A tryptophan, with a phenylalanine and a histidine nearby on the same helix, marks the site that this nanobody addresses on the SWIRM domain of Schizosaccharomyces pombe laf1. All structures and outcomes here are computed, not measured, with each effect judged by comparing predicted interfaces.

Target sequence: LRSEWKGPPLDLSNDENRHLLHPAELQLAATLRLPCLVYLDNKRRIFAEWHNRRTQGLSFRKTDAQRASRVDVNKASRLWKAFHDEGFFDD

Starting nanobody: EVQLVESGGGLVQPGRSLTLSCAASGFVSSILSMGWYRQAPGKQRELVAAILGELPMYADSVKGRFTISRDNAKNSIYLQMNSLRPEDTALYYCAAVAKIGGLRGYWGQGTQVTVSS

Here is the predicted structure of the unmutated complex.
Amino acid sequence: LRSEWKGPPLDLSNDENRHLLHPAELQLAATLRLPCLVYLDNKRRIFAEWHNRRTQGLSFRKTDAQRASRVDVNKASRLWKAFHDEGFFDD
Amino acid sequence: EVQLVESGGGLVQPGRSLTLSCAASGFVSSILSMGWYRQAPGKQRELVAAILGELPMYADSVKGRFTISRDNAKNSIYLQMNSLRPEDTALYYCAAVAKIGGLRGYWGQGTQVTVSS
């Protein structure tokens, strides 16, 4: 069964930092059970690694996002996929 | 292509501030992200700060002390470096990720920052 990410979303309605996230990002953070500041920290870590690799002419893969992140690999993979599906990491 | 020119490096005392500038020219509309790297003698080059659109990103070692900003009208980025420490001594490079055919990295020549008594 594929239920490791399907638990109930975190209720972020009272998160002190919710205003820092776009509504779509709030939904993503809630689904991944990440407080807003943890979501933002890991978003910044992932994009910093993307910048670092692309300036060196290297590809940016899911495993690179996992390595850059401070959350478990499943959550890091889902963050990577969400950003990739928005077109951020296209070659 | 894209050319990057850094300026603003120098010798400063610990605890003081310095602002670096990087002006981009050439195919500037192709630039997706710009940032600052540094390399101290005998160390690997490391990302210091970068900006993608309006998203600033920082290395842990400079967070809270350094601020990256962008001036789109001048195709420039800046690095405000506050509370400078001797370990911030390095050659600072501007770099950009641009899409010209494929994604490519572009680098400036570097500007020296020395923090010393």

Numbering is sequential along each chain, with no antibody scheme, and every substitution is in the binder. At the start, CDR2 covers target F47, CDR1 and CDR3 meet target W50, and framework residues D60 and K63 form salt bridges.

Trial 1, S33R+L52I, ranks far worse than the start. Binder S33 in CDR1 had touched target W50 and hydrogen-bonded to H51, while L52 in CDR2 lay against target F47 and W50. The variant has no reliable pose. Arginine may be too large for the serine's place, but the two substitutions cannot be separated.

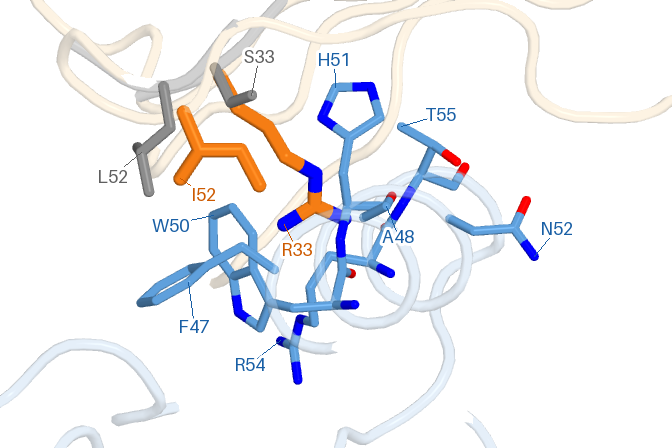
S33R+L52I is laid onto the earlier pose near target F47, W50 and H51, with old side chains gray, new ones orange and target residues blue. Here and below, any dashes link polar atoms that lie close in one sampled model; the text goes by what most predictions agree on, which may be fewer bonds.

Trial 2 makes G105L in CDR3 and gives a much poorer predicted binder. The glycine only grazed target R54 and T55, and with leucine the binder cannot be placed confidently. Perhaps there is no room for the side chain, or the loop needs glycine's backbone freedom.

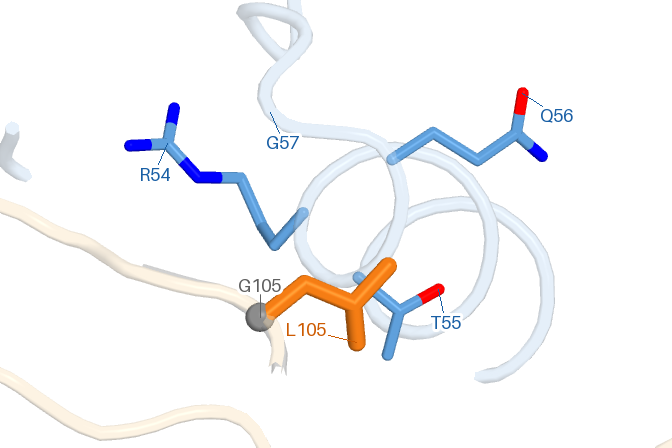
G105L is overlaid on the earlier pose beside target R54, T55 and Q56.

In trial 3, P56R in CDR2 is predicted to strengthen binding and is carried into the running best. Both proline and arginine make only marginal contact with target R44, so the contacts do not explain the gain.

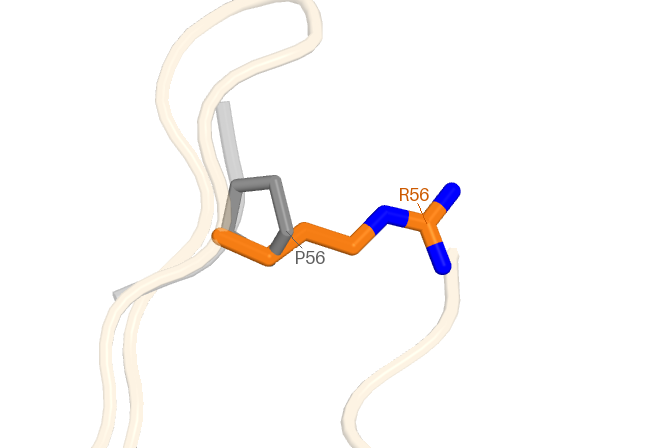
P56R is shown with no target residue near enough to draw.

With L52F, trial 4 leaves predicted binding essentially unchanged. In the running best, the leucine rests on target F47 alone. Phenylalanine also reaches W50 and F88, and binder K99 and L103 pick up contacts with target D91. A wider set of contacts need not improve the ranking, and the substitution is not kept.

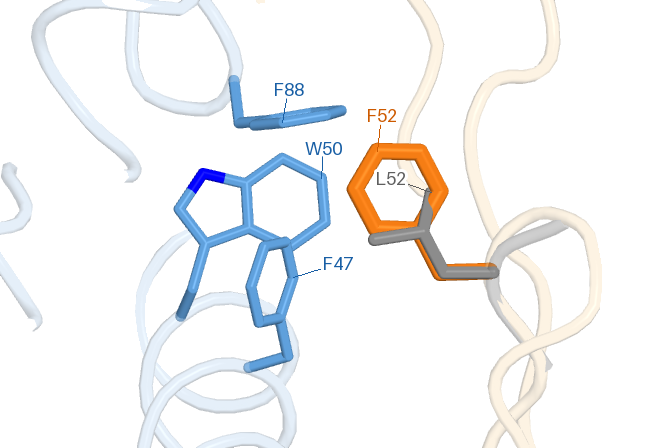
L52F is shown among target F47, W50 and F88.

Trial 5 combines V97W+G105L in CDR3, and predicted binding is greatly reduced. Binder V97 had nestled against target W50, H51 and R54, and no dependable pose remains. Tryptophan may crowd that spot, but G105L was already damaging alone, so this trial says little about position 97.

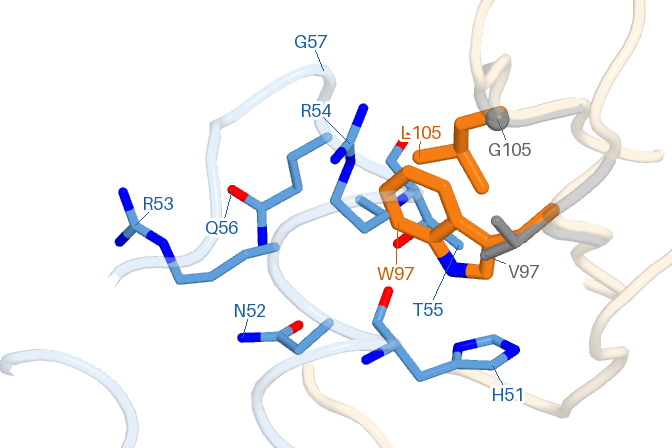
V97W+G105L is laid onto the earlier pose near target H51, R54 and T55.

Trial 6, A50S+L55D+L103G, is predicted to bind far more weakly. In CDR2, A50 had touched target H51, and L55 had lain across target K43, R44 and F47. In CDR3, L103 had leaned on target R54. The new pose is uncertain. Each substitution gives up nonpolar character, which is a plausible shared cause. Lysine and arginine have long hydrocarbon stems, so an aspartate need not suit them better than a leucine does.

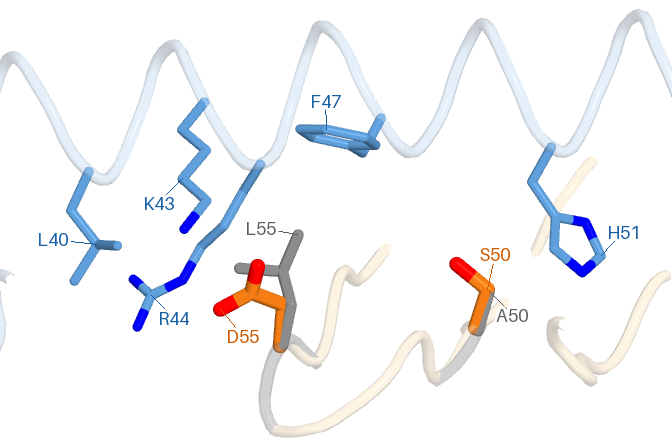
A50S and L55D are overlaid on the earlier pose with target K43, R44, F47 and H51.

G35H+G105Q, in trial 7, ranks far worse. Binder G35 in CDR1 had only skimmed target H51, as G105 had target R54 and T55, and the variant finds no convincing placement. A need for small residues would fit the other results at 105, although neither substitution is isolated here.

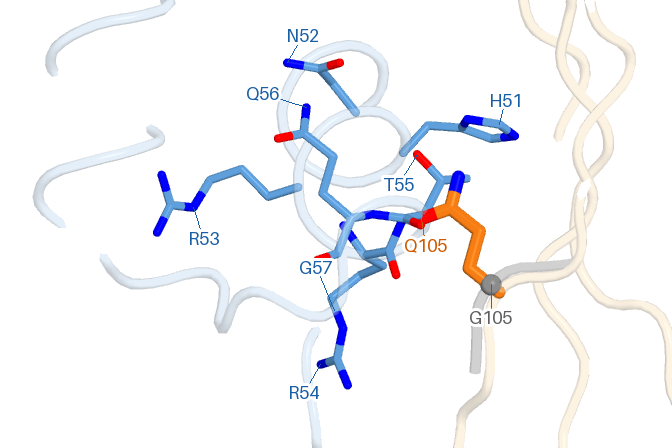
G105Q is laid onto the earlier pose near target R54, T55 and Q56.

Trial 8 introduces M57Q in CDR2, which is predicted to weaken binding sharply. The methionine had fitted against target R44, F47 and A48, whereas glutamine yields no trustworthy pose. The two are similar in length, which suggests that this patch needs a nonpolar side chain and tolerates an amide poorly.

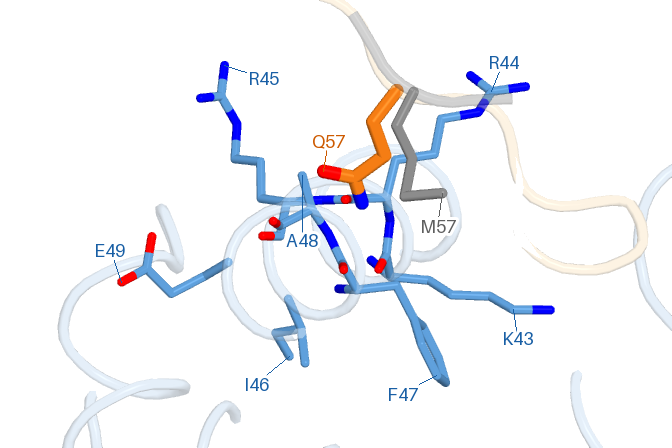
M57Q is overlaid on the earlier pose beside target R44, F47 and A48.

Trial 9, L55F+R104S, is a much poorer predicted binder. Binder F55 meets target K43, R44 and F47 just as leucine did, and CDR3 position 104 stays at the fringe of target R54. A close approach of like charges, binder K63 and target R45, even disappears. The contacts leave this loss unexplained.

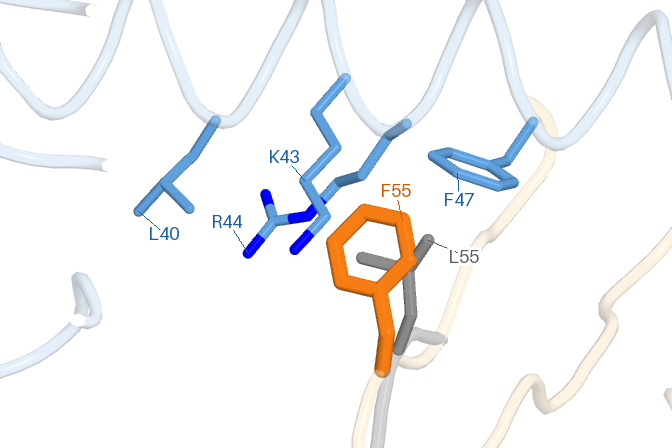
L55F is shown with target L40, K43, R44 and F47.

Trial 10 makes A50V+L52F+A95V and ranks worse. Binder V50 still touches target H51, binder F52 again spans target F47, W50 and F88, and V95 in CDR3 presses on target T55, which alanine only brushed. Framework Y37 trades its hydrogen bonds with target H51 for bonding to N52, and binder S33 leaves target W50. Since L52F alone was neutral, one or both valines may be shifting the fit around the histidine.

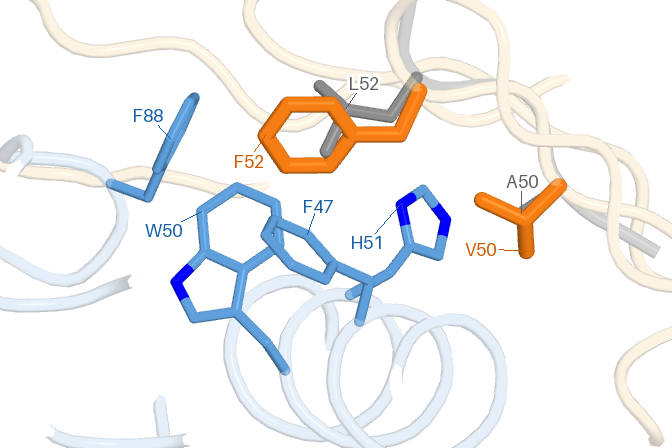
A50V and L52F are shown with target F47, W50, H51 and F88.

In trial 11, V97L+L103Y is predicted to bind far more tightly and becomes the running best. Binder L97 keeps valine's contacts with target W50, H51 and R54. Binder L103 had met only target R54, but the tyrosine also reaches W50, D90 and D91 and hydrogen-bonds to the D90 backbone. Its ring and hydroxyl seem well suited to bridging the helix and the target's tail. Elsewhere, binder K99 bonds to the backbone of target D91 and framework L47 gains target H51 and N52, while binder S33 and Y37 lose some contacts. The credit belongs to the pair.

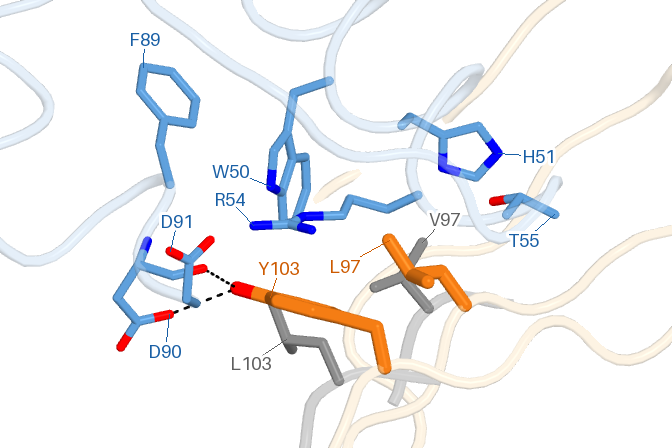
V97L+L103Y is shown with target W50, H51, R54, D90 and D91.

Trial 12 applies L97T+Y103L, and predicted binding is greatly reduced. The tyrosine that reached target D90 is gone, a smaller, polar residue replaces the leucine against target W50, H51 and R54, and the pose becomes unreliable. Either loss could be responsible.

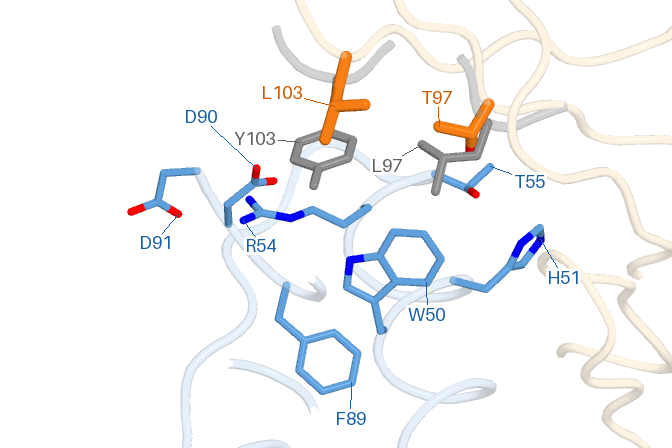
L97T+Y103L is laid onto the earlier pose near target W50, R54 and D90.

L97F alone, in trial 13, ranks far worse. Leucine's fit against target W50, H51 and R54 gives way to a complex that cannot be modelled with confidence. A rigid aromatic ring is probably too bulky here, in keeping with the earlier tryptophan variant.

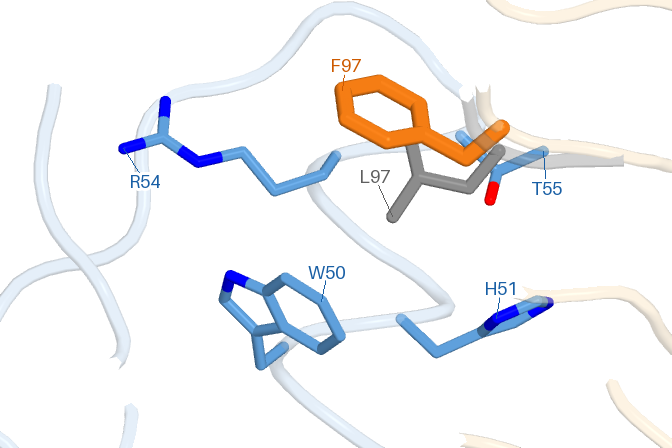
L97F is overlaid on the earlier pose among target W50, H51, R54 and T55.

Trial 14, L52F+G53R+G102K, is a better predicted binder, and all three substitutions are carried forward. Binder F52 adds target F88 to leucine's contacts with F47 and W50. Next to it in CDR2, R53 also lies against target F88, where glycine had no steady contact, and binder Y37 gains a hydrogen bond to target N52. CDR3 position 102 has no lasting target contact before or after. Arginine stacks well on aromatic rings and L52F was neutral earlier, so G53R may contribute, but no variant isolates it.

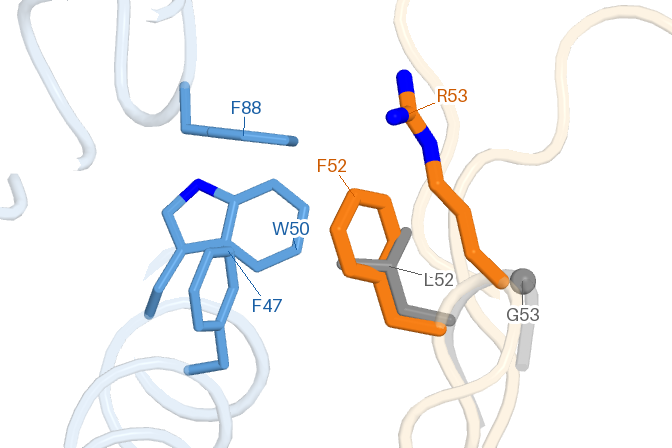
L52F and G53R are shown beside target F47, W50 and F88.

Trial 15 makes L97V, which is predicted to weaken binding greatly. Valine still touches target W50, H51 and R54 and adds T55, to which binder Y37 and W107 now hydrogen-bond. However, binder L47 loses target H51 and N52, and Y37 loses its bond to that asparagine. The shorter, branched side chain may seat the binder differently on the helix. This single reversal shows that leucine matters to the prediction even with Y103 present.

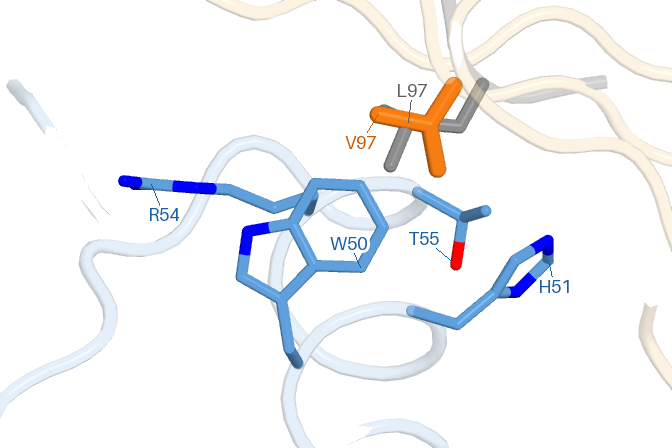
L97V is shown with target W50, H51, R54 and T55.

Trial 16, F52W+R56Q+L97F, ranks far worse. It alters the residue spanning target F47, W50 and F88, the arginine near target R44 and the leucine beside target H51, leaving no credible pose. L97F was very damaging alone, so the other two substitutions cannot be judged.

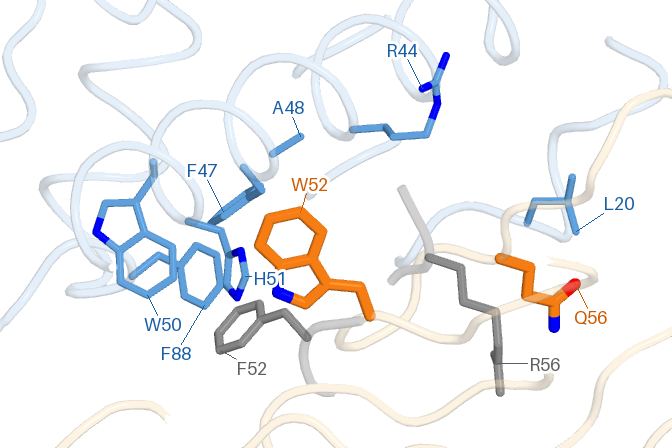
F52W and R56Q are laid onto the earlier pose near target R44, F47, W50 and F88.

The best design overall comes from trial 14. It carries L52F+G53R+P56R+V97L+G102K+L103Y, ranks far better than the start and has a confidently predicted interface.

Final nanobody: EVQLVESGGGLVQPGRSLTLSCAASGFVSSILSMGWYRQAPGKQRELVAAIFRELRMYADSVKGRFTISRDNAKNSIYLQMNSLRPEDTALYYCAALAKIGKYRGYWGQGTQVTVSS

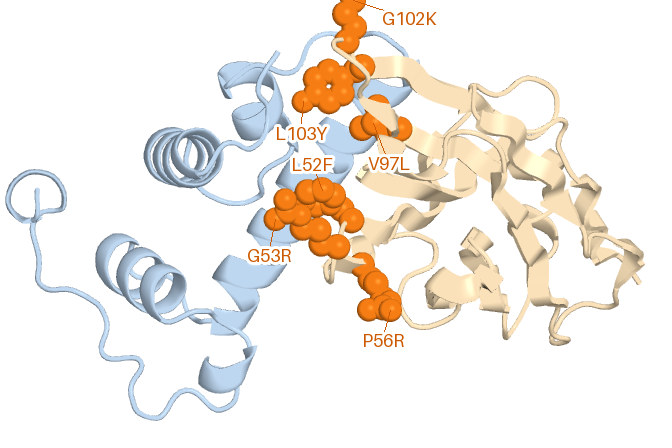
The whole final complex is shown with the target pale blue, the binder pale orange and the side chains that differ from the start as orange spheres.

Against this target, the predictions favor a closely fitted, largely nonpolar surface over target F47, W50 and H51. The clearest preferences are at binder position 97, where leucine outranks both valine and phenylalanine, and at 57, where methionine outranks glutamine. Tyrosine at 103, reaching the target's tail, and phenylalanine at 52 with arginine at 53, covering target F88, are favored as parts of combinations. Arginine at 56 helps for no evident reason.

The best design also keeps binder L55 against target F47, hydrogen bonds from binder S33 and Y37 to target H51, and salt bridges from binder D60 to target R45 and R70 and from binder K63 to target D41, though none of these is tested alone. The predictions argue against aromatic bulk at 97, polar replacements for the nonpolar contact residues and larger residues in place of G105. More tentatively, they discourage enlarging the small binder residues at 33, 35, 50 and 95 around target H51.